Q: The target is the bacterial acyl-coenzyme A thioesterase THEM4.

Target sequence: MSMHLDFYADLTGTVYAEFITNPYLQGYKGILHGGVTCALLDSAMTHCLFNLQIEGVTGEMNIKFIKPVPINSKIILKAALEKKYDPLYIIKSELYIEEILYASASAKFMRT

Starting binder: DEDEDEDEDEEELTFKFFVTPDTLEVEAIASSGSKSVTLTFTVDLSGLSEKERKRARFLEIQKLKVIAFFIILDYFN

A model of the two together, with the target as the first chain:
Amino acid sequence: MSMHLDFYADLTGTVYAEFITNPYLQGYKGILHGGVTCALLDSAMTHCLFNLQIEGVTGEMNIKFIKPVPINSKIILKAALEKKYDPLYIIKSELYIEEILYASASAKFMRT
Amino acid sequence: DEDEDEDEDEEELTFKFFVTPDTLEVEAIASSGSKSVTLTFTVDLSGLSEKERKRARFLEIQKLKVIAFFIILDYFN
Repeated sequence: MSMHLDFYADLTGTVYAEFITNPYLQGYKGILHGGVTCALLDSAMTHCLFNLQIEGVTGEMNIKFIKPVPINSKIILKAALEKKYDPLYIIKSELYIEEILYASASAKFMRT
Repeated sequence: DEDEDEDEDEEELTFKFFVTPDTLEVEAIASSGSKSVTLTFTVDLSGLSEKERKRARFLEIQKLKVIAFFIILDYFN
């Protein structure tokens, strides 16, 4: 399984990555496995936290599946800090194909 | 009788991590409409020093997230 992600950050601390979904990652025929979607969204959020230089652990996470994610598609992952109540950090991540939202997540991280 | 309002058929996953000195528990909930499934995973941390527990909690949370991502969706569907 090739899930190596190269994240890029902008000046606001928002992180981005692109990933091409391949058939080996499907669950239902033609559709990316939901677990892979979760892992991609989580990776974006944890990288966003890492880029902020915060060492933390996940306390809570919510993931919403909006549209089935097709295989053989270029997706864009995006994650950003939504709220900061130190030691609590709330980060949101999103998965897009051609600027259409397919899945999203929100997570509460506790700085350690 | 399905309601077509927003969110009624949206599939969601929620993960909550509960930490005590001796345990780490994750509660994973998959839901869509009125259907839901809950799975719980627990790791025993007793017998570890405080330093070992801090690192173990970090690593086990990462591992439990991945396990839960793949197991609960297969179980829910």

A: All structures and binding effects here are computed predictions, with no experimental measurements behind them.

Q: What does Phe15Lys + Phe17Ile + Asp74His do to the binder?

A: It brings a large predicted loss, with no reliable pose. In the starting design, Phe15 and Phe17 on the first strand lie against target Met61 and Thr58/Gly59, respectively, while helix residue Asp74 hydrogen-bonds to target His33. Removing both rings may be costly, but the swaps cannot be judged separately.

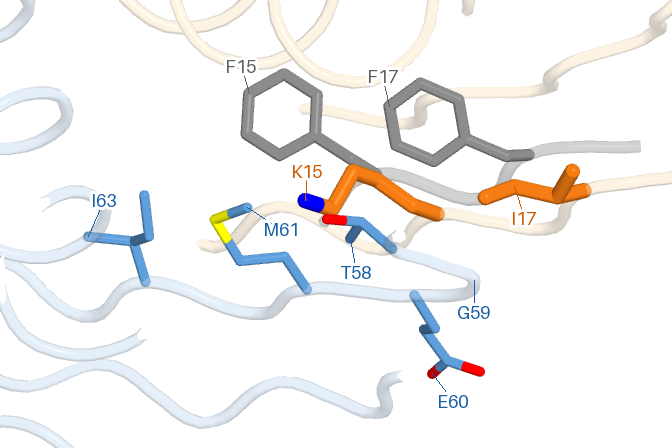
Phe15Lys + Phe17Ile laid onto the earlier pose, with old side chains gray, new ones orange, and target Thr58 to Met61 and Ile63 blue. These views use one predicted model apiece and draw its polar contacts as dashes; the description keeps to bonds found in a majority of the models.

Q: How about Glu11Ile, on the first strand?

A: A predicted gain makes this the incumbent. Both residues pair with target Phe65 through backbone hydrogen bonds and rest against it, but a greasy, strand-favoring isoleucine probably suits that aromatic neighbor better than a charge does. Binder Glu10 also picks up target Ile66, and binder Asn77 hydrogen-bonds to target Tyr28.

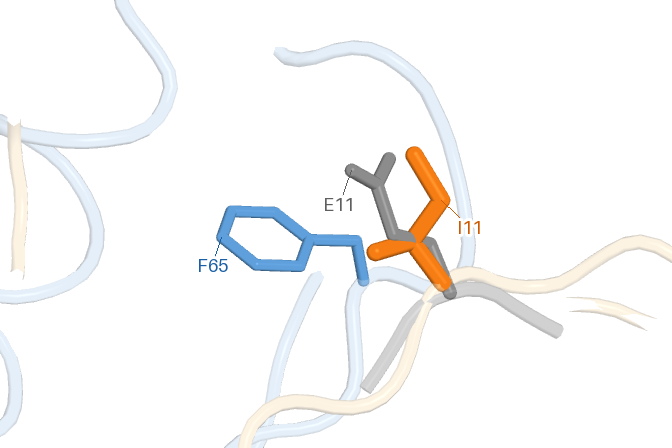
Glu11Ile beside target Phe65.

Q: And Glu12Thr + Phe15Met + Lys35Arg?

A: This is a predicted gain, and all three swaps carry forward. Thr12 keeps target Lys64 but gives up glutamate's hold on target Asn62. Met15 preserves the backbone pairing and packing with target Met61, and binder Leu13 shifts its packing from target Phe65 to Ile63. Position 35, on the third strand, has no lasting target contact either way. The contacts do not single out a cause.

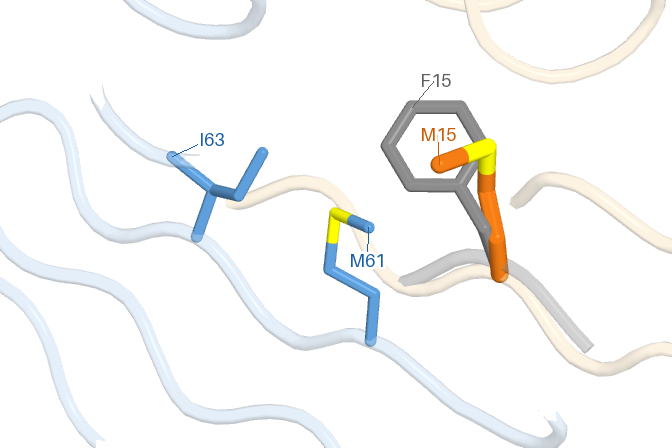
Phe15Met with target Met61 and Ile63.

Q: What comes of Leu13Met + Met15Ala + Phe70Trp?

A: The predicted loss is large. Met13 and Ala15 keep their backbone bonds but no longer pack against target Ile63 and Met61. On the helix, Trp70 retains target His33, Gly35 and Val36 and reaches Met1, while binder Phe69 leaves target Gly35. Thinner packing along the strand is one possible cause, the bulkier ring another.

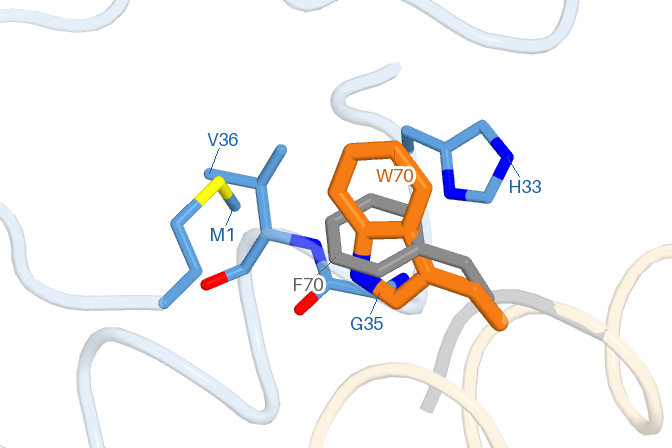
Phe70Trp among target Met1, His33, Gly35 and Val36.

Q: How does Met15Lys + Lys54Arg + Phe70Met fare?

A: It shows a large predicted loss, and its placement is uncertain. The swaps put a charge where Met15 meets target Met61 and remove the ring covering target His33, Gly35 and Val36. Either seems likelier to matter than the conservative change at helix residue Lys54, which only grazes target Thr112.

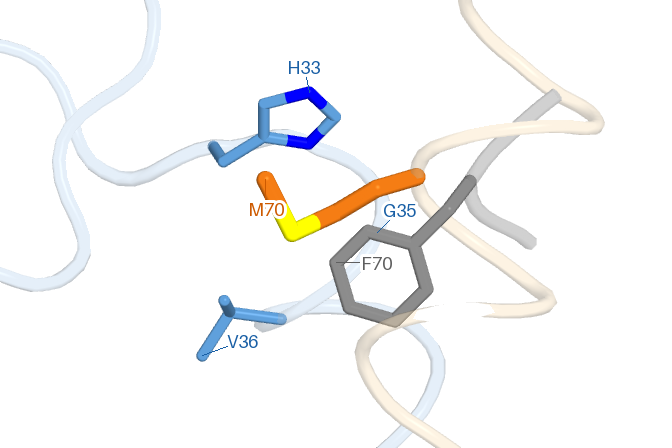
Phe70Met with target His33, Gly35 and Val36.

Q: What about Leu13Lys + Phe17Ser + Lys54Tyr?

A: No trustworthy pose emerges, and the predicted loss is large. The incumbent's Leu13 nestles against target Ile63, a nonpolar setting that probably suits lysine poorly. Serine also removes the ring lying over target Thr58 and Gly59, so the blame may be shared.

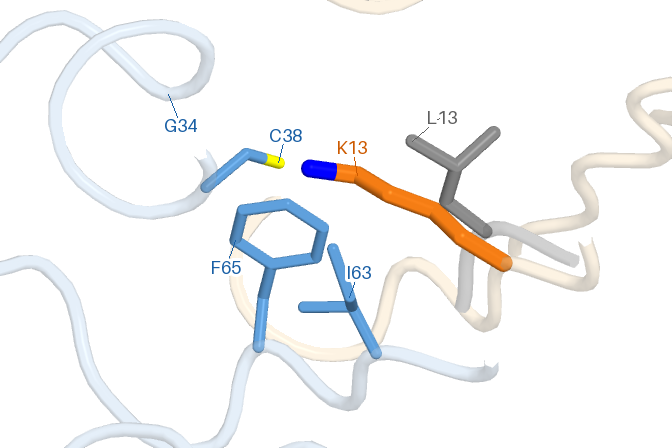
Leu13Lys laid onto the earlier pose, near target Gly34, Cys38, Ile63 and Phe65.

Q: What happens with Phe17Tyr alone?

A: The result is a predicted loss. Tyrosine packs against target Val57 and Thr58 and hydrogen-bonds to the Thr58 backbone, but the packing and backbone pairing with Gly59 disappear. Binder Met15, Lys16 and Phe58 also lose their packing on target Met61, Glu60 and Val57, respectively. Accommodating the hydroxyl seems to pull the strand out of place.

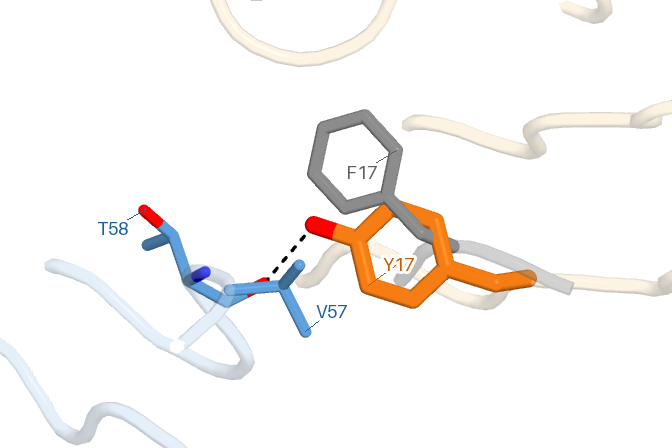
Phe17Tyr near target Val57 and Thr58, with the old binder laid onto the new pose.

Q: And Lys54Met + Ile61Leu + Asn77Asp?

A: The incumbent stays, as these give a predicted loss. Helix residue Leu61 still meets target Val57, though binder Phe58 no longer does. Terminal Asp77 still packs against and hydrogen-bonds to target Tyr28, where asparagine had a bond involving backbone, and Met54 makes no lasting contact. Such small shifts leave the cause unclear.

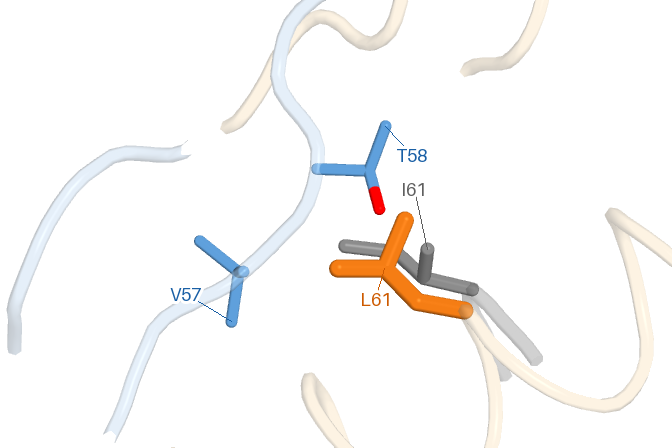
Ile61Leu beside target Val57 and Thr58.

Q: What does Ile11Met + Lys54Tyr + Phe70Ile give?

A: It gives a predicted loss. Met11 keeps the contacts with target Phe65, Tyr54 settles against target Thr112, and binder Glu10 gains target Lys64. Ile70, however, only brushes target His33, whereas phenylalanine covers His33, Gly35 and Val36. That exposed patch is the likeliest explanation, though the swap is not isolated.

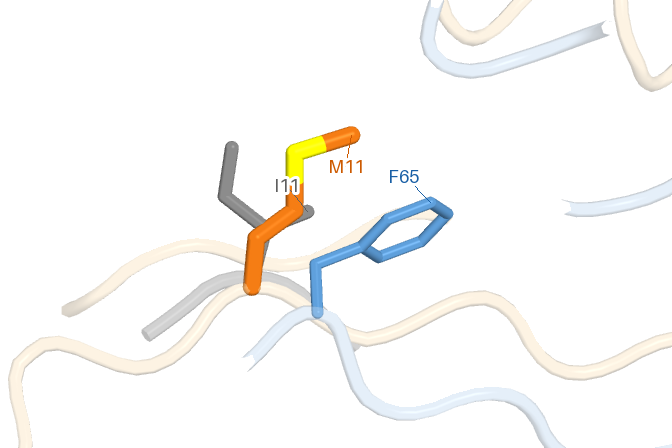
Ile11Met next to target Phe65.

Q: What is the effect of Ser46Lys?

A: Predicted binding is essentially unchanged, and the swap is not kept. Neither side chain holds a contact with the target from this loop. A hydrogen bond appears between binder Asn77 and target Tyr28, without evident benefit.

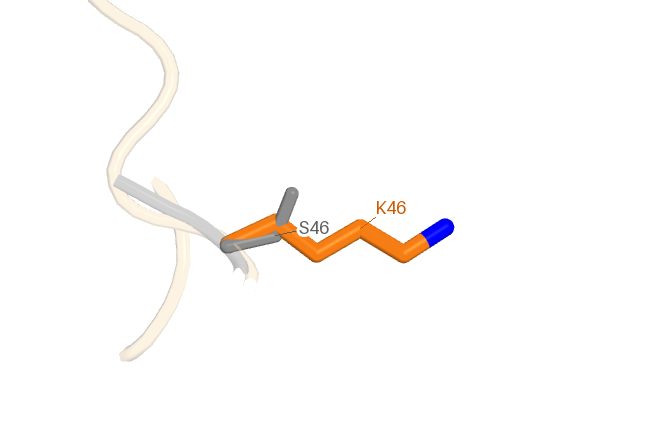
Ser46Lys, with no target residue close enough to be drawn.

Q: How about Phe17Leu + Gln62Met + Asp74Ile?

A: A large predicted loss follows, with no dependable pose. In the incumbent, helix residues Gln62 and Asp74 only skim target Asp42 and His33, respectively, and both become nonpolar here. Leucine may also be a poor substitute for a flat ring over target Gly59, which has no side chain and leaves its backbone exposed.

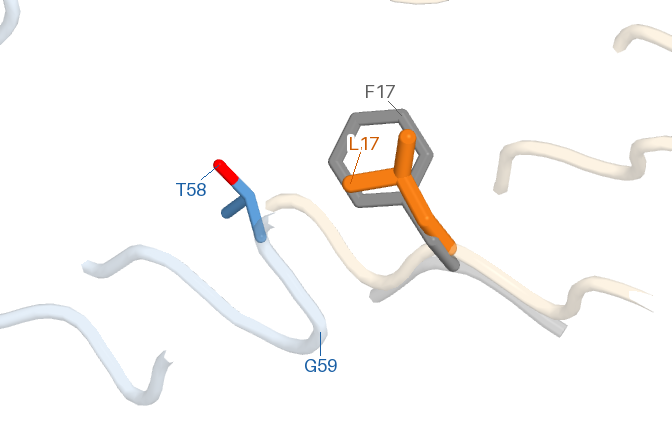
Phe17Leu with target Thr58 and Gly59.

Q: And Leu13Ile?

A: It is a predicted tie, so leucine remains. Isoleucine keeps the backbone pairing with target Ile63 but packs on target Phe65 instead, while binder Met15 slips off target Met61. Either branched hydrophobic residue appears to fit.

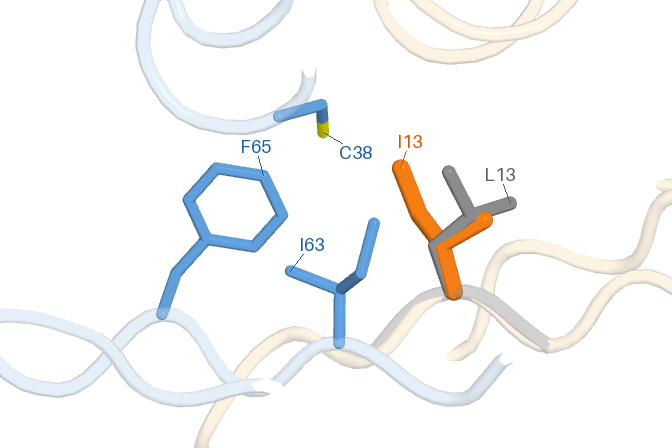
Leu13Ile among target Cys38, Ile63 and Phe65.

Q: What does Leu73Met do, on the helix?

A: The prediction hardly moves, and the incumbent stands. Methionine lies against target Gly34 and Phe65 just as leucine does, suggesting that either nonpolar chain can fill the space. Binder Met15 again loses its packing on target Met61, apparently at little cost.

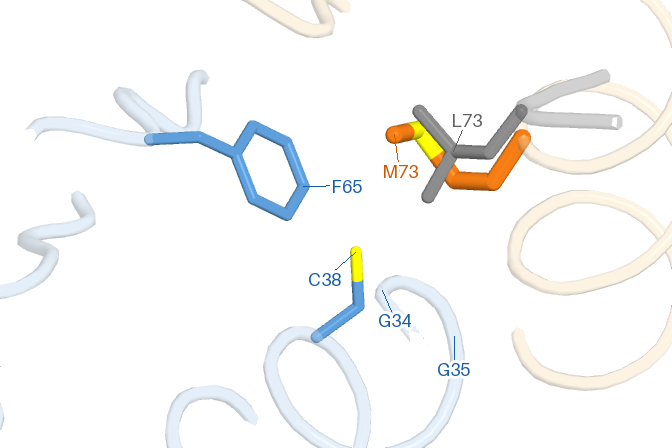
Leu73Met near target Gly34, Gly35, Cys38 and Phe65.

Q: What about Thr12Leu + Lys54Leu + Phe69Asn?

A: Together they cause a large predicted loss. Helix residue Phe69 spans target Gly35, Cys38, Ala39, Asp42, Met61 and Ile63, bridging the target's helix and strand; small, polar asparagine reaches only Cys38. Binder Ile61 also loses target Val57. Since Leu12 keeps target Lys64 and position 54 has little contact to lose, emptying that largely nonpolar pocket is the probable cause.

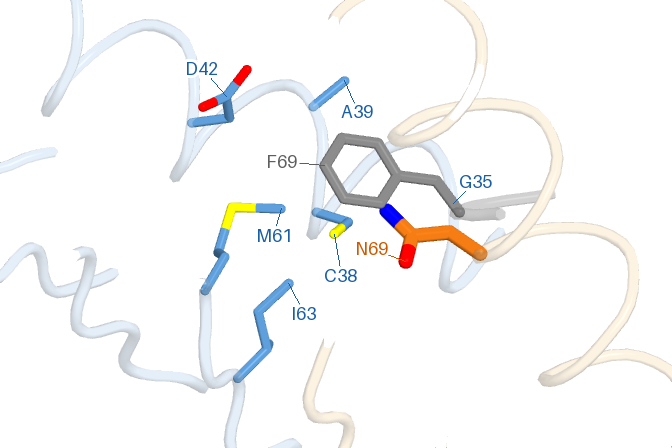
Phe69Asn with target Gly35, Cys38, Ala39, Asp42, Met61 and Ile63.

Q: How does Phe17Ser fare by itself?

A: It registers a predicted loss. Serine keeps the backbone pairing with target Gly59 and adds a hydrogen bond to the target Thr58 backbone, and binder Lys54 gains target Thr112, but the ring's packing is gone. As with tyrosine, a new hydrogen bond does not seem to replace phenylalanine's fit.

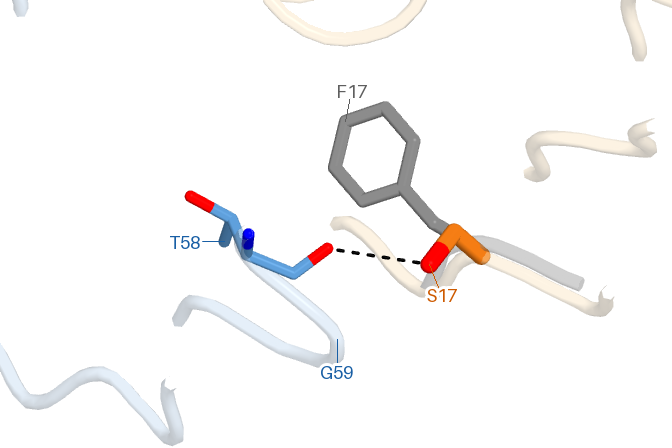
Phe17Ser beside target Thr58 and Gly59.

Q: And Met15Ile + Phe69Trp + Leu73Met?

A: This variant earns a predicted gain and becomes the incumbent. Trp69 sits against target Cys38, Ala39, Asp42 and Met61, though no longer Gly35 or Ile63. Ile15 keeps its backbone pairing with target Met61 without packing on it, Met73 retains target Gly34 and Phe65, and binder Thr12 leaves target Lys64. Leu73Met is neutral alone, so the larger ring or the strand-favoring isoleucine may be responsible, but the contacts do not settle it.

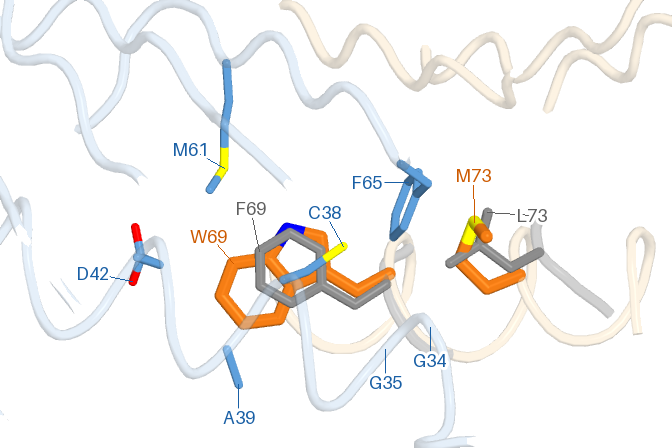
Phe69Trp + Leu73Met among target Gly34, Gly35, Cys38, Ala39, Asp42, Met61 and Phe65.

Q: Which design is best overall?

A: That last variant, with a confidently modelled interface and a large predicted gain over the start. It carries Glu11Ile + Glu12Thr + Phe15Ile + Lys35Arg + Phe69Trp + Leu73Met.

Final binder: DEDEDEDEDEITLTIKFFVTPDTLEVEAIASSGSRSVTLTFTVDLSGLSEKERKRARFLEIQKLKVIAWFIIMDYFN

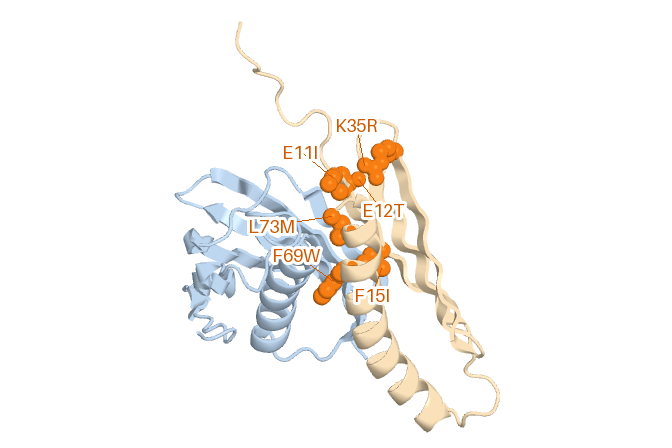
The whole final complex, with the target pale blue, the binder pale orange and side chains that differ from the start as orange spheres.

Q: What does this target want from a binder?

A: The predictions favor a strand that pairs with the target's own, with a helix packed alongside. Binder positions 11, 13, 15 and 17 make backbone bonds to target Phe65, Ile63, Met61 and Gly59, respectively. Isoleucine beats glutamate at 11, leucine or isoleucine serves at 13, and sizeable hydrophobic residues work at 15. Phenylalanine is preferred at 17, where tyrosine and serine each give a predicted loss.

On the binder's helix, the favored designs have a large aromatic at 69 against target Cys38, Ala39 and Met61, phenylalanine at 70 over target His33, Gly35 and Val36, and leucine or methionine at 73 against target Gly34 and Phe65. The final model also has binder Phe58 and Ile61 on target Val57, a salt bridge from binder Lys65 to target Asp42, and hydrogen bonds from binder Thr14 and Asp74 to target Asn62 and His33, though none is probed alone.

The predictions argue against lysine at 13 or 15, alanine at 15, a small polar residue at 69 and replacing the ring at 70, with the caution that those swaps all come in combinations. Above all, they discourage trading a well-seated ring for an extra hydrogen bond.